# Interface mutations in a nanobody directed against HPr

The binder, a 119-residue nanobody, covered a largely helical surface of the phosphocarrier protein HPr from Bacillota, where exposed hydrophobic side chains lay among polar and charged ones. None of these binders was made or assayed, and all structures and binding effects were computed.

Target sequence: MVEKNVTIKNETGLHARPAASLVQFVKKFDESIEIILDNKVADAKSIFNVMSLGISKGTEVTLRVDGENEEKTLEEVFNFIENLAD

Starting binder sequence: EVQLVESGGGLVQPGGSLRLSCAASGFTFSDYDMSWVRQAPGKGLEWIGRIDTRGRAFYNPSLQSLVTISRDNSKNTLYLQMNSLRAEDTATYYCAREDVSDEYLRIYWGQGTTVTVSS

Numbering ran sequentially along each chain and followed no antibody scheme. Initially, binder framework residues V37, W47 and W109 gathered around target F48, while CDR3 reached across target I47 toward A20 and Q24. Each mutant was built on and compared with the parent, the best design to that point, and its mutations were dropped unless it became the next parent.

## CDR3 and the CDR2 edge

D to G at position 102 with L to F at position 105 was predicted to make a far better binder than the starting design. Binder D102 had hydrogen-bonded to target Q24, whereas G102 formed a backbone-to-backbone hydrogen bond with target S21. Binder L105 had rested on target A20 and S21; in a shifted pose, F105 reached target A16, I47 and M51, a nonpolar patch plausibly suited to an aromatic ring. Binder W47 also gained a hydrogen bond to target S46. The two mutations were not assessed separately, and both were carried forward.

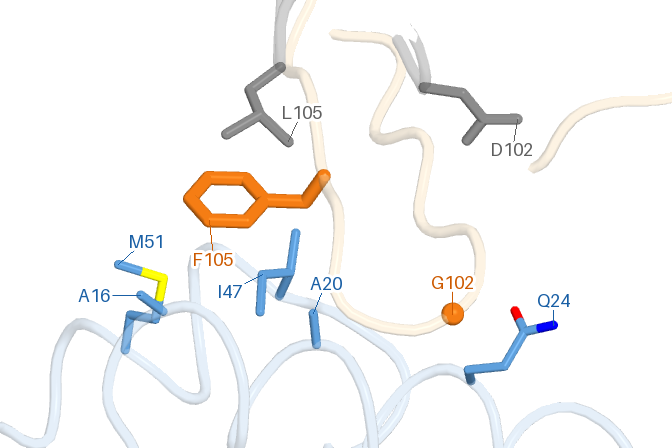
L to F at position 105 and D to G at position 102 (old side chains gray, new orange) near target A16, Q24, I47 and M51 (blue), with the old binder laid onto the new pose. These views use one predicted model apiece and draw its polar contacts as dashes; only those that persist from model to model count as bonds in the text.

For F to H at position 58 with R to M at position 106, predicted binding was far weaker than the parent's. Binder F58 had grazed target S32 and D43, and binder R106 had made no stable contact. The mutant could not be placed reliably, and those sparse contacts did not explain the loss.

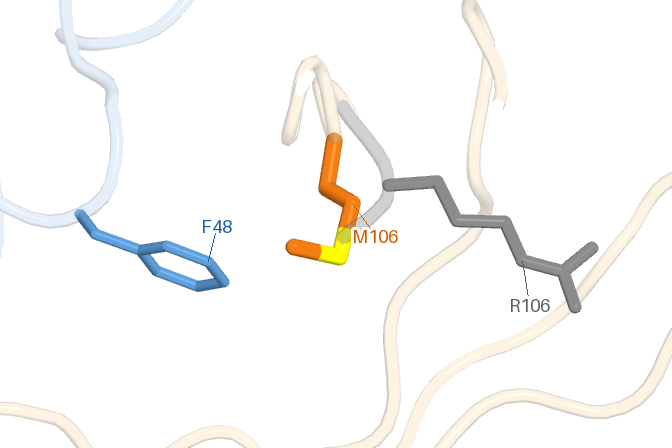
R to M at position 106, shown with target F48.

F to H at position 58, alone, was set against the parent and its computed binding was superior. Binder H58 only brushed target D43, and binder R56 no longer lay close to target K45, which may have relieved repulsion between positive charges. This mutant became the parent. By inference, the preceding loss involved removal of binder R106, perhaps through an effect on loop shape.

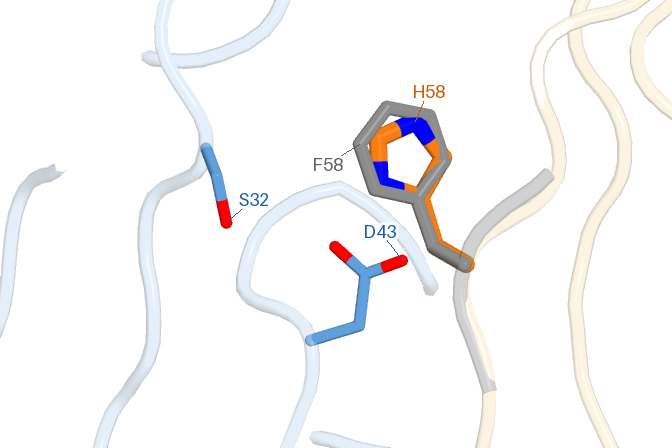
F to H at position 58, beside target S32 and D43.

## CDR3 along the target helices

E to Y at position 98 was predicted to leave a much poorer binder. Binder E98 had hydrogen-bonded to target S46 and to the backbone of target I47 and F48. No dependable pose emerged for the mutant, probably because a bulky, neutral ring could not replace a carboxylate accepting hydrogen bonds from closely spaced donors.

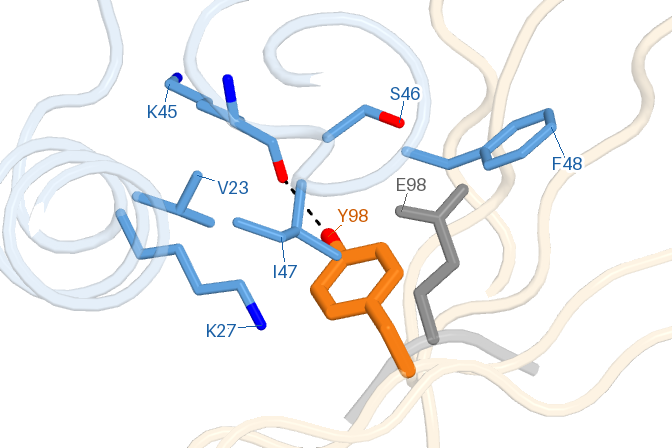
E to Y at position 98, with target S46, I47 and F48.

With D to E at position 33 and F to W at position 105, modelled binding was much weaker than the parent's. Binder E33 preserved the salt bridge to target K27. Binder W105 still met target I47 and M51 but exchanged A16 for A20, and binder G102 lost its backbone bond to target S21. The larger indole may have displaced the loop, although its effect was not isolated.

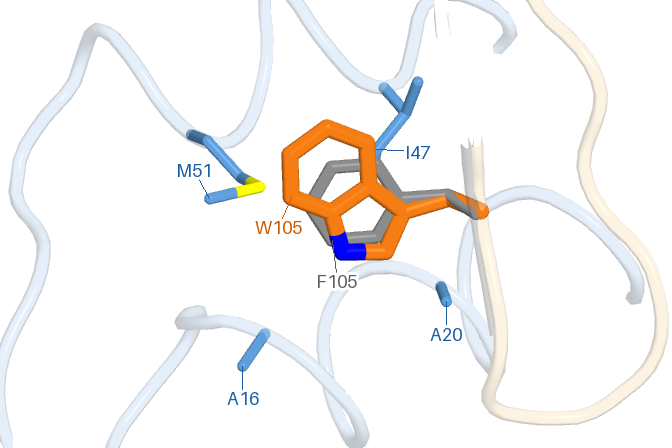
F to W at position 105, among target A16, A20, I47 and M51.

The mutant combining S to Y at position 101, G to D at position 102 and E to Y at position 103 was far inferior to the parent in predicted binding. Binder S101 had skimmed target Q24, G102 had bonded to the backbone of target S21, and E103 had lain against target R17. The mutant's placement was uncertain, so no new contacts could be assigned.

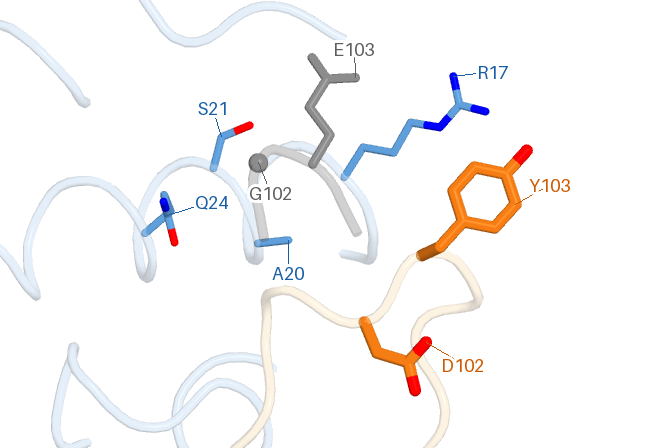
E to Y at position 103 and G to D at position 102 near target R17, S21 and Q24, with the mutant laid onto the parent's pose.

S to R at position 101, E to Y at position 103 and Y to D at position 104 were together predicted to give a far poorer binder. Binder S101 and Y104 had made only glancing contacts, and no trustworthy pose resulted. As in the previous mutant, removing the acidic binder E103 from beside target R17 may have contributed.

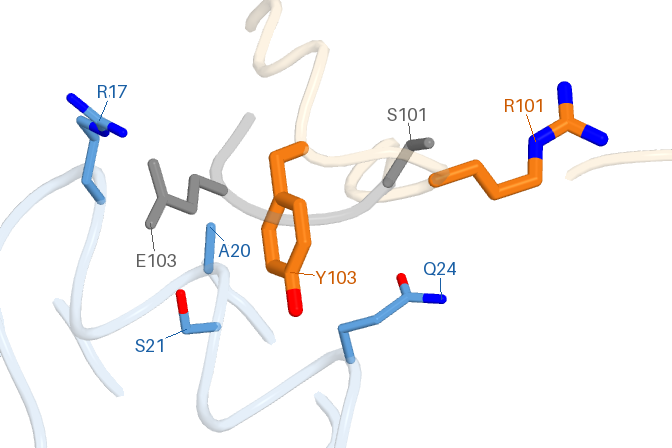
E to Y at position 103 and S to R at position 101, with target R17, A20, S21 and Q24.

## The rim and the hydrophobic center

For D to S at position 33, R to H at position 50 and I to R at position 107, computed binding was far weaker than the parent's. Binder D33 and R50 had formed salt bridges with target K27 and D43, respectively, and binder I107 had packed against target I47 and F48. The complex could not be modelled with confidence. Lost ion pairs and a charge introduced beside nonpolar residues were both plausible causes.

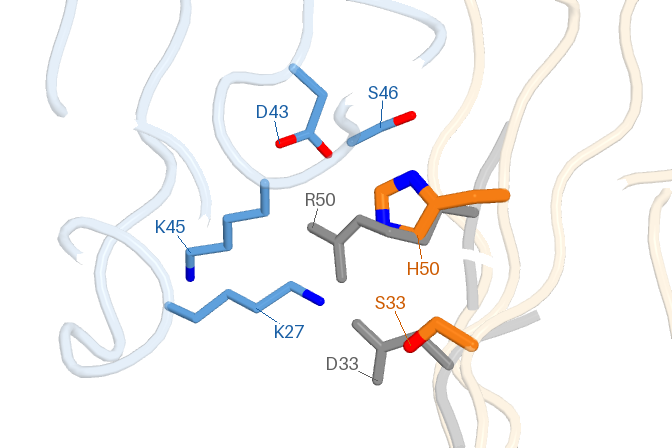
R to H at position 50 and D to S at position 33, near target K27, D43 and K45.

M to L at position 34, S to T at position 101 and G to Y at position 102 gave predicted binding superior to the parent's. Binder Y102 traded glycine's backbone bond for packing against target S21, Q24 and F25. That added surface was the likeliest benefit, since binder position 34 made no steady contact before or after and T101 touched only lightly. Binder D33 lost its salt bridge to target K27, and E103 its packing on target R17. All three mutations passed into the new parent.

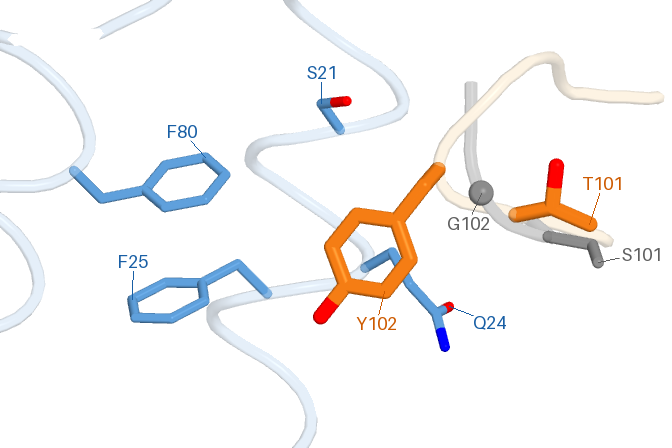
G to Y at position 102 and S to T at position 101, with target S21, Q24, F25 and F80.

R to K at position 56 with I to W at position 107 was expected to leave a much poorer binder. Binder R56 had scarcely reached target D30, whereas I107 had sat against target I47 and F48. Tryptophan may have crowded this site, but there was no reliable pose to confirm it.

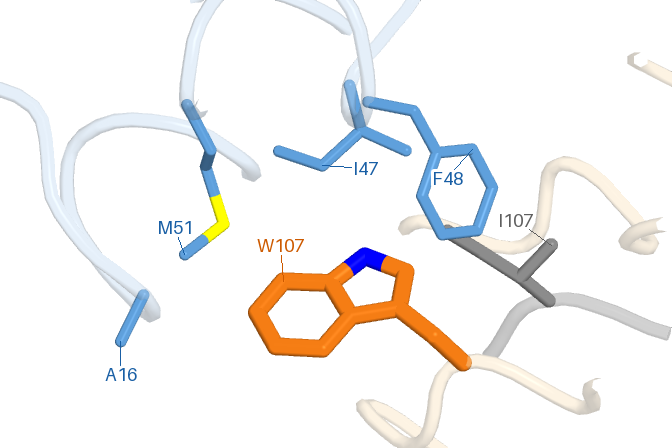
I to W at position 107, near target A16, I47, F48 and M51.

With R to Y at position 54, Y to L at position 102 and F to W at position 105, predicted binding was much weaker than the parent's. Binder Y54 lost arginine's salt bridge to target D30, and L102 replaced the tyrosine packing with a backbone hydrogen bond to target S21. Binder W105 retained target A16, I47 and M51 but not A20. Any of these losses could have mattered.

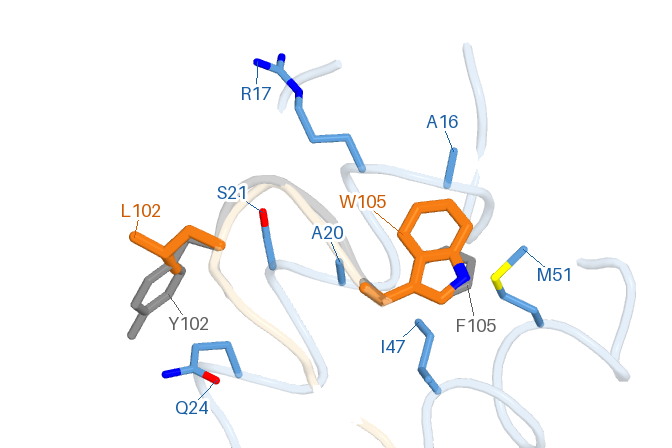
F to W at position 105 and Y to L at position 102, with target A16, S21, Q24, I47 and M51.

H to Y at position 58 with E to F at position 98 was compared with the parent, and its modelled binding was far inferior. Binder H58 had been marginal to the interface, but phenylalanine could not supply the hydrogen bonds from binder E98 to target S46, I47 and F48. As with tyrosine here, the pose was unresolved, consistent with a need for the carboxylate.

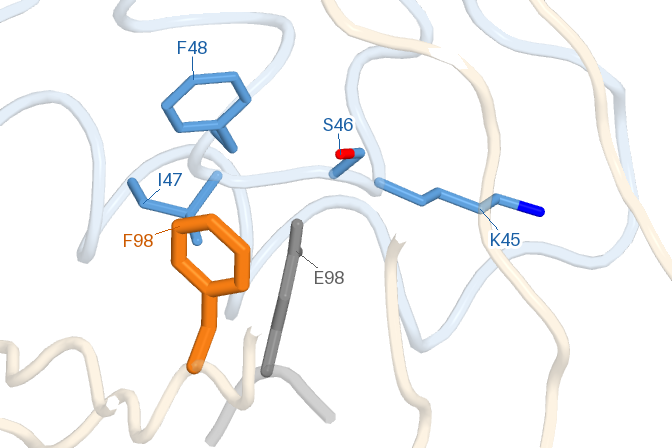
E to F at position 98, beside target K45, S46, I47 and F48.

R to K at position 50, E to Q at position 103 and I to L at position 107 were predicted to make a far poorer binder. Binder K50 kept the salt bridge to target D43 but not the packing on K45, and Q103 gave up a salt bridge to target R17. Binder L107 added contact with target M51, yet the pose shifted, separating binder L45 from target F48 and breaking the hydrogen bond from binder W47 to target S46. Even conservative mutations, when combined, apparently unsettled the framework contacts.

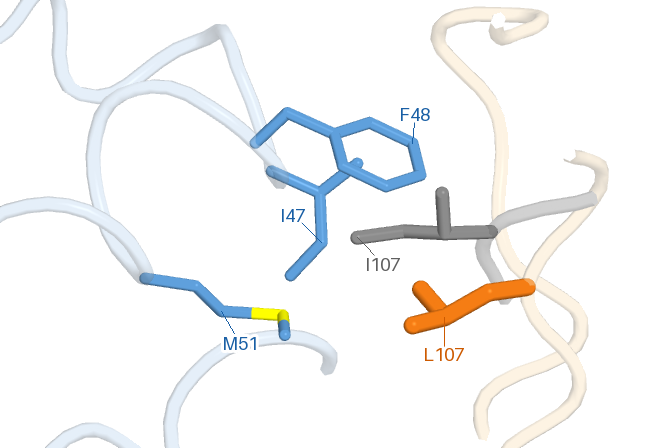
I to L at position 107 near target I47, F48 and M51, with the old binder laid onto the new pose.

## The CDR3 tip and surrounding contacts

For T to E at position 101 with Y to G at position 102, computed binding was weaker than the parent's. Binder G102 recovered its backbone bond to target S21 but surrendered the packing on target S21, Q24 and F25, while E101 merely grazed target Q24. This supported a benefit from tyrosine, though the added charge could also have played a part.

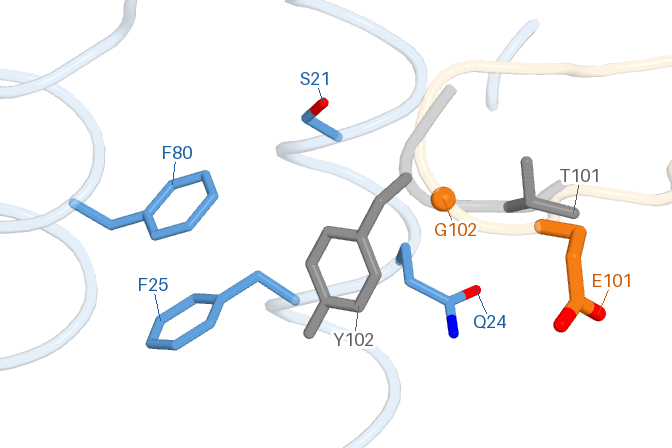
Y to G at position 102 and T to E at position 101, with target S21, Q24 and F25.

F to V at position 105 was far inferior to the parent in predicted binding. Binder F105 had spanned target A16, A20, I47 and M51, of which valine reached only I47. Binder Y102 also lost target F25, and E103 its salt bridge to target R17, suggesting that the ring both covered the patch and positioned the neighboring loop.

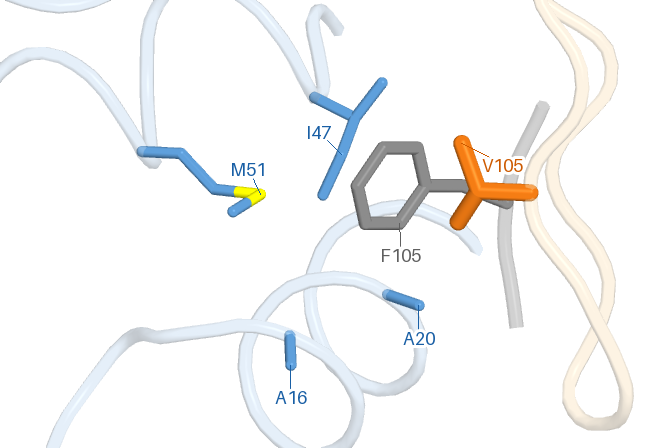
F to V at position 105, among target A16, A20, I47 and M51.

R to K at position 50 with I to M at position 107 was predicted to yield a much poorer binder. Binder R50 had engaged target D43 and K45, and I107 target I47 and F48; the mutant had no credible placement. Because charge and hydrophobicity were conserved, side-chain shape probably mattered at one or both positions.

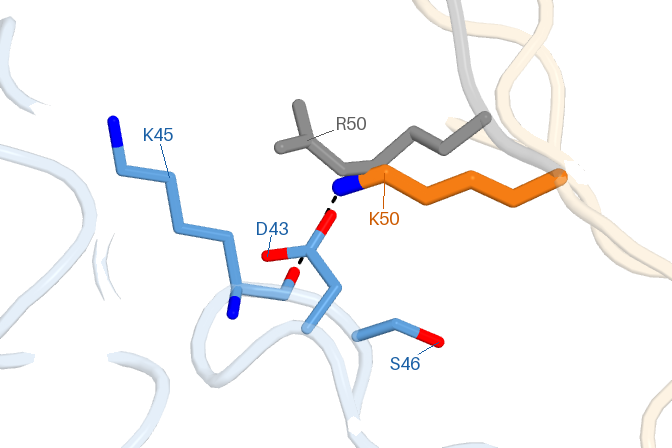
R to K at position 50, beside target D43, K45 and S46.

With H to W at position 58, V to Q at position 100 and Y to T at position 102, modelled binding was far weaker than the parent's. Binder V100 had nestled among target A20, V23, Q24 and I47. A polar side chain there, loss of the binder Y102 ring or extra bulk at position 58 might each have contributed, but the pose was too uncertain to tell.

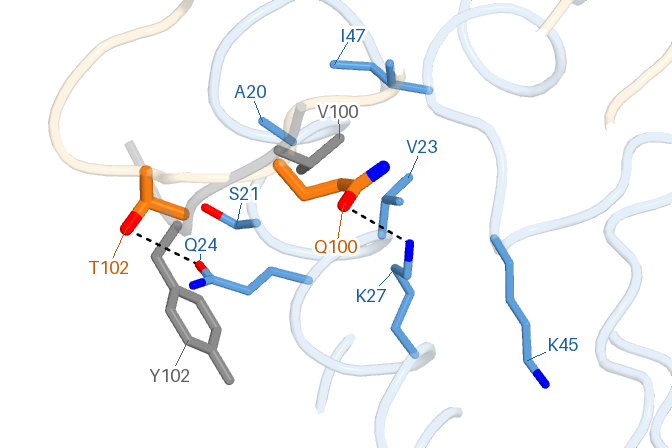
Y to T at position 102 and V to Q at position 100, with target A20, S21, V23, Q24 and I47.

## The interface as a whole

The best design, predicted to bind far better than the start, carried M to L at position 34, F to H at position 58, S to T at position 101, D to Y at position 102 and L to F at position 105. Its interface was modelled with confidence.

Final binder sequence: EVQLVESGGGLVQPGGSLRLSCAASGFTFSDYDLSWVRQAPGKGLEWIGRIDTRGRAHYNPSLQSLVTISRDNSKNTLYLQMNSLRAEDTATYYCAREDVTYEYFRIYWGQGTTVTVSS

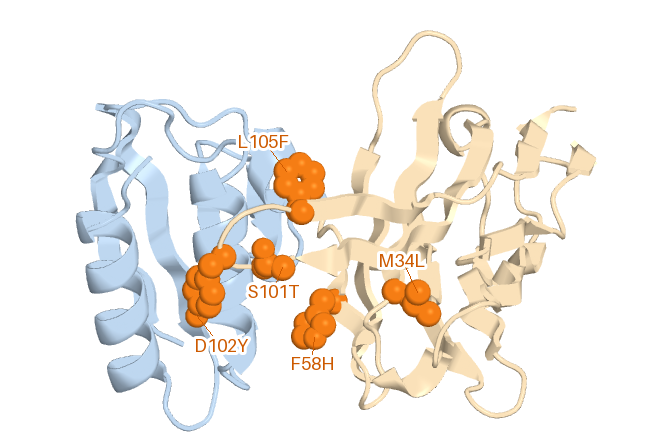
The whole final complex, with the target pale blue, the binder pale orange and side chains differing from the start as orange spheres.

The predictions favored a binder that enclosed target F48 with V37, L45, W47, I107 and W109, and offered the E98 carboxylate to target S46 and the adjacent backbone. Along the helices, they favored a compact nonpolar side chain at binder position 100, probably tyrosine at 102, and phenylalanine at 105. At the rim, binder R50, R54 and E103 complemented target D43, D30 and R17, respectively, and histidine was preferred to phenylalanine at binder position 58. The changes most clearly disfavored were an aromatic ring at position 98 and valine at 105. Tryptophan at 105 and replacements of binder R50, E103, R106 or I107 also accompanied large predicted losses, although these were examined only in combination with other mutations.